The target is SoxR, a redox-sensitive transcriptional activator from the Terrabacteria group, and this sequence may cover only one domain of it: MPQIPEKIHELTVGQVAARSGAAVSALHFYESKGLISSRRTAGNQRRYSRDTLRRVAFVRAAQRVGIPLATIRAALAELPEERTP

The starting binder is a 120-residue nanobody: EVQLAESGGGLVEPGGSLRLSCAASGRFDGILLMGWGRQAPGKQRELVATIFSNGRIYYVDSVKGRFTISRDNAKNTVYLQMNSLKPEDTAVYYCNAVVRQGRDDIAFSWGQGTQVTVSS

In silico complex, binder last:
Amino acid sequence: MPQIPEKIHELTVGQVAARSGAAVSALHFYESKGLISSRRTAGNQRRYSRDTLRRVAFVRAAQRVGIPLATIRAALAELPEERTP
Amino acid sequence: EVQLAESGGGLVEPGGSLRLSCAASGRFDGILLMGWGRQAPGKQRELVATIFSNGRIYYVDSVKGRFTISRDNAKNTVYLQMNSLKPEDTAVYYCNAVVRQGRDDIAFSWGQGTQVTVSS
């Protein structure tokens, strides 16, 4: 089975920012706090999975209601996959 | 869009109790969390309590031991039992929800609010 290139299924930080509405600096901050994660390319560029868009959207919404980041991180670890109702 | 309908506010004496209700309706695929915030005159809105879809509960320190959040999953309704009320609890109480709308969309919403007044 041929392996699908990671570029097709991964996003740059700029693409995540554009699609989520989060600033690049916010995305770096979220990563430093363990809320999202990335891979590094040979050129040391961050790449994010598509699931990252949903995680960023959740973090931003939860922050707007005032939930502390540590609580958000704990809740993310326990949330089920969001692919079906 | 998500509609949140709060009820149960009112005027109560110090030491009294009230129970707030909030029902979520409208277009969404699932509720990730529901909760309550409040805003006193001249102050910023603050978090009061949150219940997550997995049953995890969070309270702000000022209400721990006095307020209890609960949820009826079948009705998409959250409740806030407020006991041992103090004048400092006087505020407009807002229901909030974070919901999934489709595969990748997350939305949050606040209700219109219900007034709670604790006064002699």

We number residues sequentially along each chain, without an antibody numbering scheme. The site on SoxR is largely helical. Its nonpolar middle includes F58, A61, V65 and A75, along with I67 and P68 in a connecting loop, and around these lie charged residues such as R54, R64 and E78. The nanobody meets this surface with all three CDR loops and a little of its framework.

Every structure and outcome here is a model's prediction, plausible but untested by experiment. Each trial mutates the best design so far, which we call the parent, and is compared with it.

## Trial 1: I106S

We begin in CDR3, where I106 lies against the target's R54, A57 and F58, and replace it with serine. The modelled interface deteriorates. Serine makes no lasting contact with SoxR, probably because it is too short and polar to cover this patch of helix. We keep the parent.

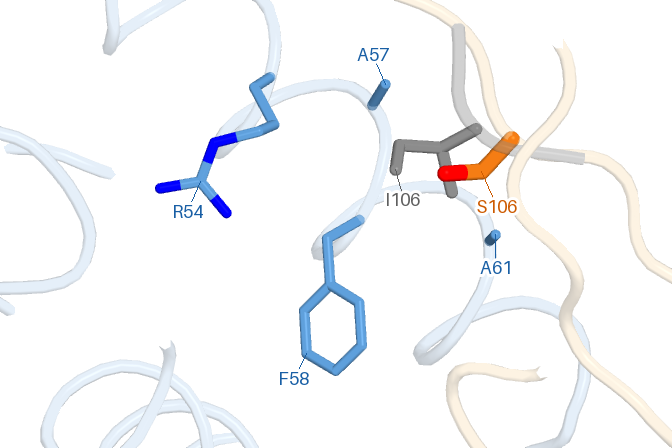
I106S beside the target's R54, A57, F58 and A61, with the old side chain in gray, the new one in orange and the target's residues in blue. The close-ups each come from a single predicted structure, whose polar contacts are dashed; the description keeps to bonds found in a majority of the models.

## Trial 2: L32T and F52L

In CDR1, L32 touches the target's F58. In CDR2, F52 reaches across the target's F58, I67, T71 and A75. With threonine at 32 and leucine at 52, the design ranks worse, and the model cannot place it on SoxR with confidence. Both mutations remove nonpolar bulk near the same target ring, which may be the trouble, but this trial cannot divide the blame. Neither is kept.

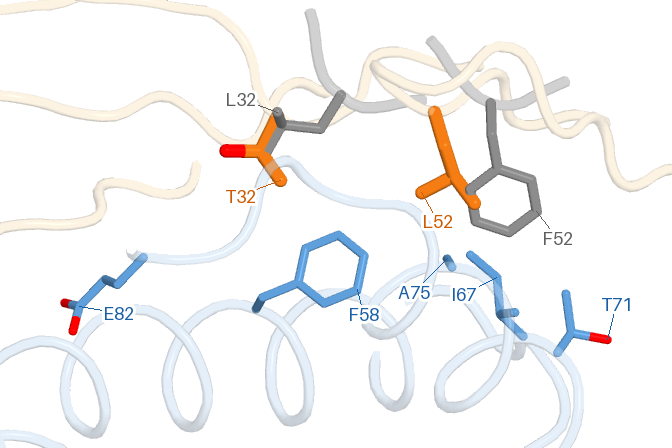
F52L and L32T, with the target's F58, I67, T71, A75 and E82.

## Trial 3: F52H and F108G

Now F52 becomes histidine, while F108, which rests on the target's R64 and V65 from CDR3, becomes glycine. The predicted effect is negative. H52 holds on only to the target's A75, G108 just grazes its A61 and V65, and the binder's Y58 comes away from the target's P68. Lost nonpolar packing is a likely cause, though either mutation could be responsible. The parent stays.

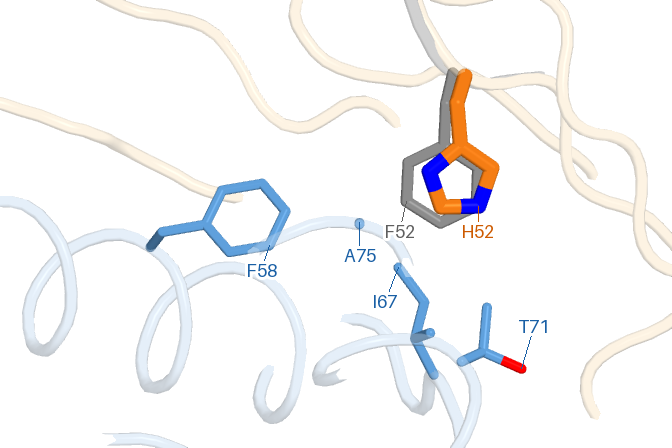
F52H among the target's F58, I67, T71 and A75.

## Trial 4: V98L

V98, in CDR3, sits against the target's F58 and A61, and leucine makes it one carbon larger. The modelled interaction gets weaker, so valine stays. Leucine touches the same target residues, but the binder's F108 loses the target's R64. Perhaps the space is tight, and the extra bulk nudges the neighboring part of the loop out of place.

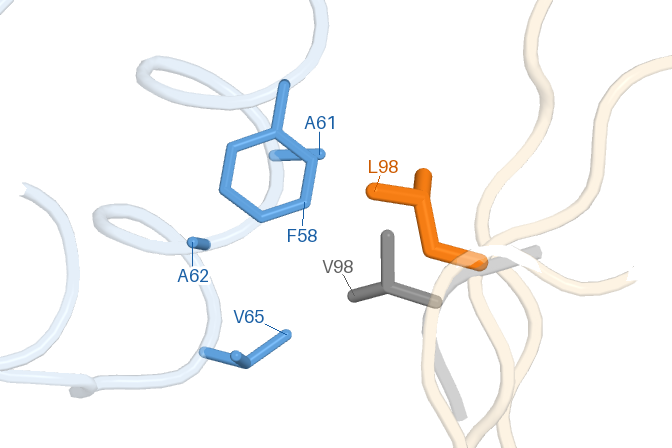
V98L with the target's F58, A61, A62 and V65.

## Trial 5: I106M

We return to I106, on the target's R54, A57 and F58, this time with methionine. The design ranks about the same, and the parent is retained. Methionine preserves all the contacts that serine lost. This suggests that the position needs nonpolar reach, and that the branched shape of isoleucine is optional.

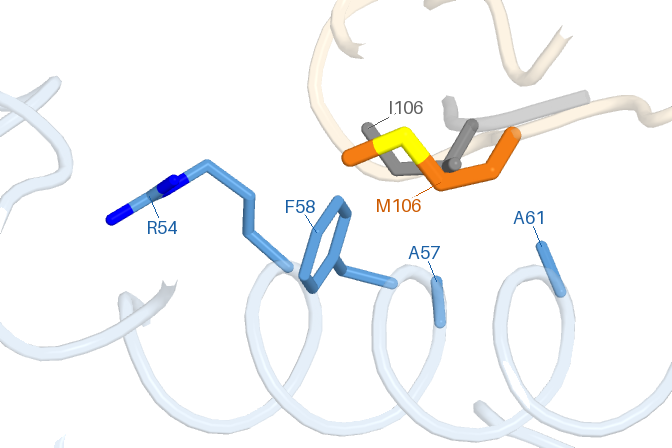
I106M against the target's R54, A57, F58 and A61.

## Trial 6: S53R

S53 in CDR2 has no consistent contact with SoxR, and here it becomes a long, positively charged arginine. The predicted effect is neutral. Arginine finds no steady partner either, so the position presumably lies outside the working interface. We stay with serine.

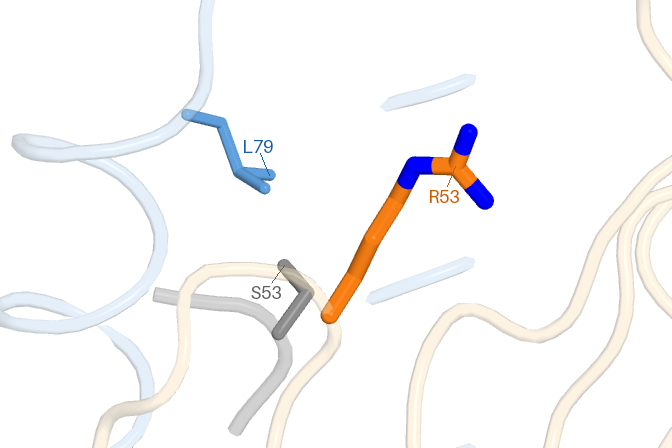
S53R and the target's L79.

## Trial 7: F52Y

Tyrosine adds just a hydroxyl to F52, the ring that touches the target's F58, I67, T71 and A75. This mutation is predicted to destabilize the complex severely, and we discard it. No reliable binding pose emerges, so there are no new contacts to inspect. A reasonable guess is that the ring's tip points into a snug, mostly nonpolar space, where a hydroxyl has neither room nor a hydrogen-bonding partner.

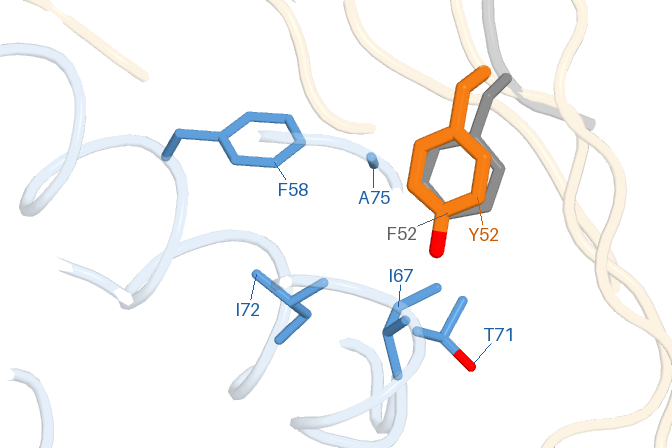
F52Y with the target's F58, I67, T71, I72 and A75.

## Trial 8: F52L

Next comes leucine at 52 on its own, in place of the ring spanning the target's F58, I67, T71 and A75. The design ranks worse and is set aside. Like histidine, leucine keeps only the contact with the target's A75. So F52L is costly even without the L32T of trial 2. Being nonpolar is apparently not enough here, and neither is being aromatic: the site seems to fit phenylalanine's particular size and shape.

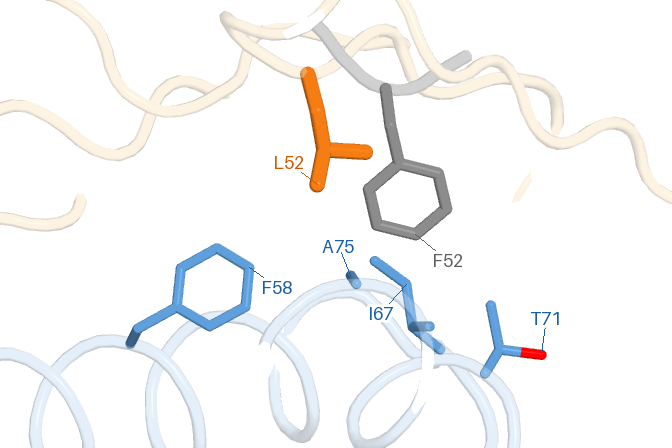
F52L facing the target's F58, I67, T71 and A75.

## Trial 9: R103E

R103 in CDR3 only brushes the target's R54 and E82, and glutamate reverses its charge. The modelled interface is essentially unchanged. E103 forms a backbone hydrogen bond with the target's R54, while the binder's N54 and R56 pick up the target's L79 and A75, respectively. These additions bring no net benefit, and charge at this peripheral position seems to matter little in this parent. Arginine remains.

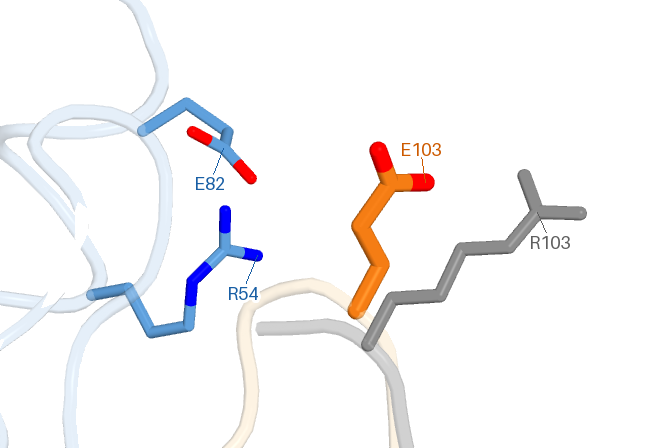
R103E near the target's R54 and E82.

## Trial 10: N96R

N96, at the base of CDR3, touches the target's V65. When we put arginine there, the modelled interaction gets weaker. Yet R96 still touches that valine and adds a hydrogen bond to its backbone, and the binder's R56 gains the target's A75. The contacts do not explain the loss, although burying a bulky charge beside a nonpolar residue could cost more than the hydrogen bond repays. We keep asparagine.

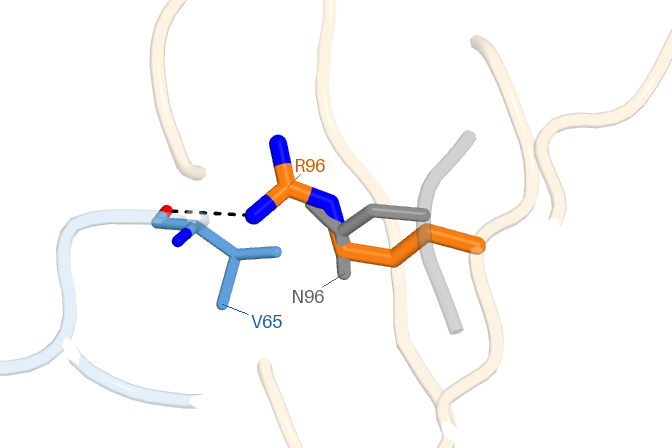
N96R next to the target's V65.

## Trial 11: A107S

A107 in CDR3 makes no steady contact with SoxR, and serine gives it a hydroxyl. The modelled interface improves, and this design becomes the parent. S107 does not engage the target either. The binder's R56 gains the target's A75, but that also happened in the previous two trials without benefit. The contacts leave the gain unexplained, and an effect on the shape of CDR3 is only a possibility.

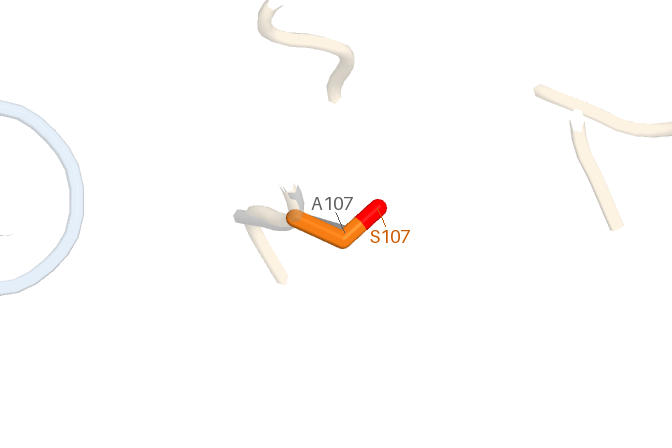
A107S, with no target residue close enough to be drawn.

## Trial 12: Y58M and V98A

The binder's Y58, in CDR2, now lies on the target's P68 and T71, and V98 on the target's F58 and A61. We change them to methionine and alanine. The predicted effect is strongly negative, so the parent stands.

M58 touches the target's I67 and T71 but misses P68, and A98 retains only the target's A61. Other contacts rearrange: the binder's L33 trades the target's F58 and I67 for A62, and the binder's F52 loses the target's T71. Shrinking both side chains may unsettle the nonpolar core, but we cannot separate their effects.

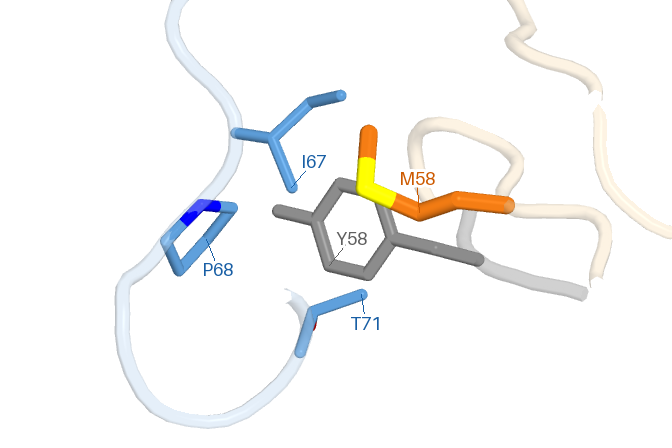
Y58M with the target's I67, P68 and T71.

## Trial 13: R56Q and N96R

R56 in CDR2 touches the target's A74 and A75 and forms a salt bridge with its E78. We pair glutamine there with arginine in place of N96, which touches the target's V65. The design ranks far worse, has no dependable pose, and is dropped. Glutamine cannot make the salt bridge, but N96R was already unfavorable alone in the earlier parent, so this result does not show that the bridge is needed.

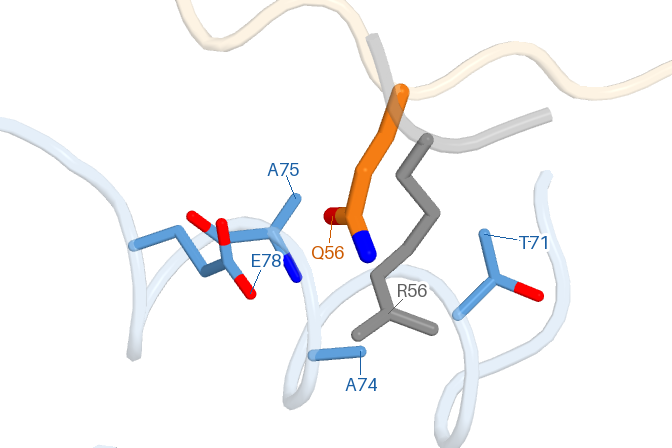
R56Q beside the target's T71, A74, A75 and E78.

## Trial 14: F108P

In the present parent, F108 rests on the target's R64, and we substitute proline. The mutation is predicted to stabilize the complex, and it joins A107S in the new parent. P108 touches the target's A61 as well as R64, and the binder's V98 gains the target's V65. A compact nonpolar ring may let CDR3 settle closer to the helix. Proline also restricts the backbone, which could help hold the loop in a suitable shape.

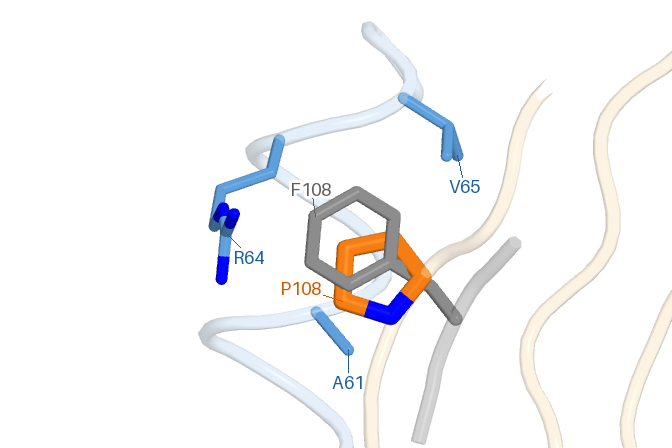
F108P against the target's A61, R64 and V65.

## Trial 15: L32Y and L33G

These CDR1 neighbors both touch the target's F58, and L33 also touches its I67. Position 32 grows to tyrosine while position 33 shrinks to glycine. The modelled interaction is about as strong as before, and the parent is unchanged.

Y32 keeps the target's F58 and extends to its L79, whereas G33 has no lasting contact. Elsewhere, the binder's V98 swaps the target's V65 for F58, and the binder's T50 loses the target's I67. A gain at 32 may be cancelling a loss at 33, or both may matter little.

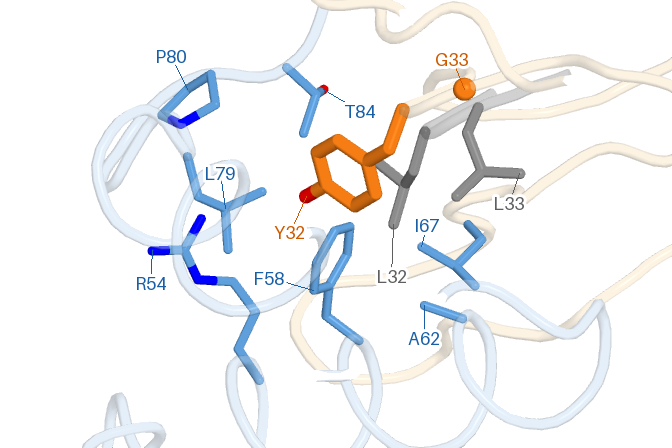
L32Y and L33G, with the target's R54, F58, A62, I67, L79, P80 and T84.

## Trial 16: I106Y and P108W

I106 covers the target's R54, A57 and F58, and P108 its A61 and R64. We install large aromatics at both, tyrosine and tryptophan. The modelled interface deteriorates sharply, and neither is carried forward. Y106 keeps the target's R54 and A57 but loses F58, while W108 touches the target's R64 and V65 but loses A61. Together the rings may be too bulky for CDR3 to lie close to the helix, though either could account for most of the damage.

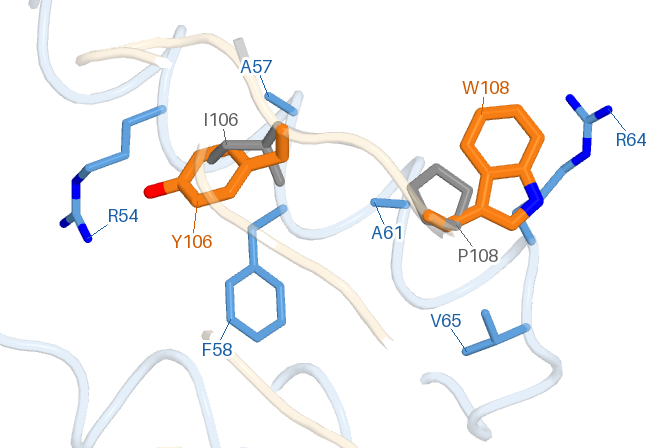
I106Y and P108W along the target's R54, A57, F58, A61, R64 and V65.

## Trial 17: L32Y and Q101L

L32, on the target's F58, again becomes tyrosine, now with L33 intact. Alongside it, Q101 in CDR3, which has no steady target contact, becomes leucine. The predicted effect is positive, and both mutations enter the parent.

Y32 again spans the target's F58 and L79, while L101 stays clear of SoxR. The binder's R100 gains a salt bridge to the target's E82, though it also approaches the like charge of the target's R54. Some packing is lost, including that of the binder's F52 on the target's F58. Tyrosine's wider reach is an appealing explanation, but leucine could be reshaping CDR3, and neither mutation is tested alone.

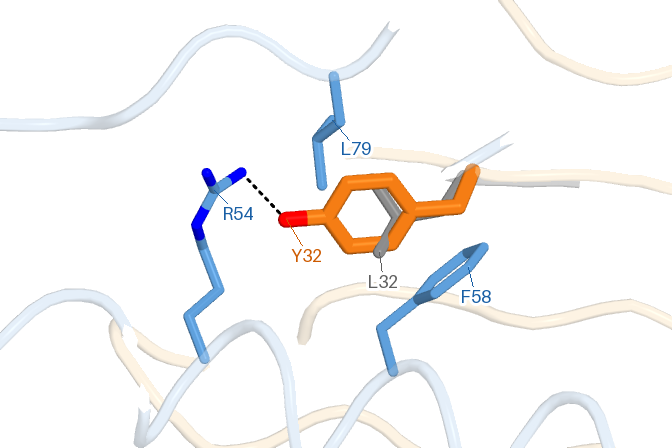
L32Y with the target's R54, F58 and L79.

## Trial 18: R56L

R56 currently touches the target's A74 and pairs with its E78. Leucine removes the charge. The design ranks level with the parent, which we retain. L56 lies on the target's A74 and A75, the binder's F52 regains the target's F58, and the binder's D104 forms a hydrogen bond to the backbone of the target's R54. The salt bridge therefore looks replaceable, perhaps because nonpolar packing on the alanines compensates for it.

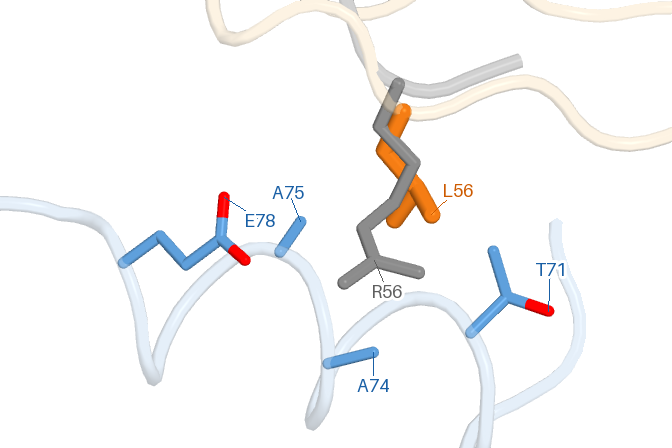
R56L near the target's T71, A74, A75 and E78.

## Trial 19: L33D and P108N

L33 touches the target's F58 and I67, and P108 its A61 and R64. We make both polar, with aspartate and asparagine. The modelled interaction gets much weaker, and the parent is kept.

The nanobody shifts on the target. D33 forms a salt bridge with the target's R54, and N108 makes hydrogen bonds to the target's R64 and the backbone of its A57. Meanwhile, the binder's Y32 leaves the target's F58 and L79. The new polar bonds apparently cannot repay the disrupted nonpolar packing, although we cannot say which mutation drives the shift.

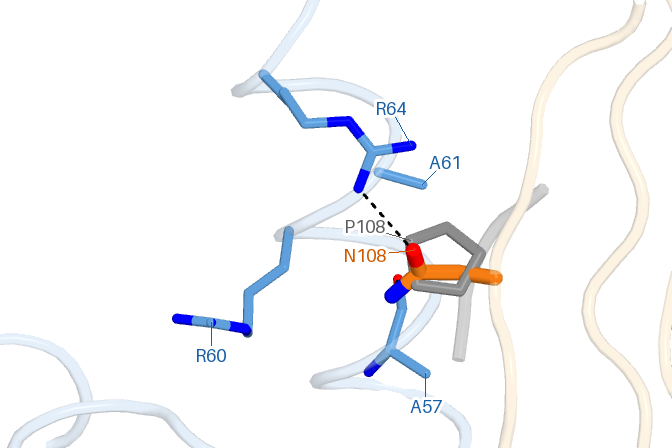
P108N with the target's A57, R60, A61 and R64, the old binder laid onto the new pose.

## What SoxR asks of a binder

The best design overall comes from trial 17 and carries L32Y, Q101L, A107S and F108P. It ranks far better than the starting nanobody, and its interface is predicted with confidence.

Its sequence is: EVQLAESGGGLVEPGGSLRLSCAASGRFDGIYLMGWGRQAPGKQRELVATIFSNGRIYYVDSVKGRFTISRDNAKNTVYLQMNSLKPEDTAVYYCNAVVRLGRDDISPSWGQGTQVTVSS

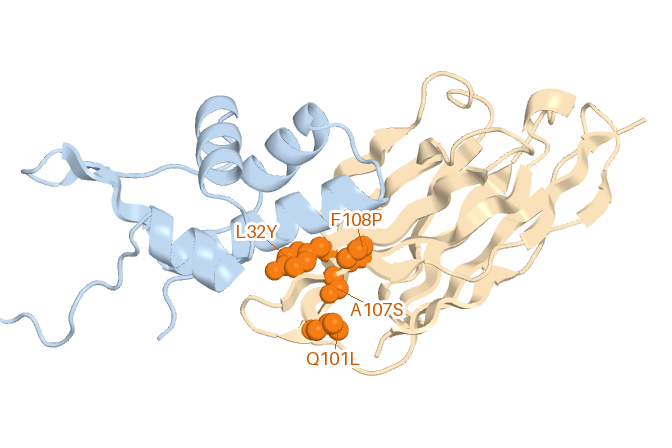
The whole final complex, with the target in pale blue, the binder in pale orange and the side chains that differ from the start as orange spheres.

The predictions favor close-fitting coverage of the target's nonpolar middle. In CDR2, they favor phenylalanine at 52, against the target's I67, T71 and A75, with the binder's Y58 retained over the target's P68. In CDR3, they favor a modest valine at 98 by the target's A61 and V65, isoleucine or methionine at 106 on its R54, A57 and F58, and a compact proline at 108 by its A61 and R64. In CDR1, Y32 and L33 cover the target's F58, although tyrosine's benefit is seen only together with L101. Serine at 107 helps without touching SoxR.

The rim appears more forgiving. The best design pairs the binder's R56, R100 and D104 with the target's E78, E82 and R50, respectively, yet leucine serves about as well at 56, and the charge changes tried at 53 and 103 make little difference.

The predictions argue against leucine or tyrosine at binder position 52, arginine at 96, leucine at 98 and serine at 106. They also disfavor large aromatics at 106 and 108 together, and polar replacements at 33 and 108 together. On this surface, an added hydrogen bond or salt bridge is not expected to make up for a poorer nonpolar fit.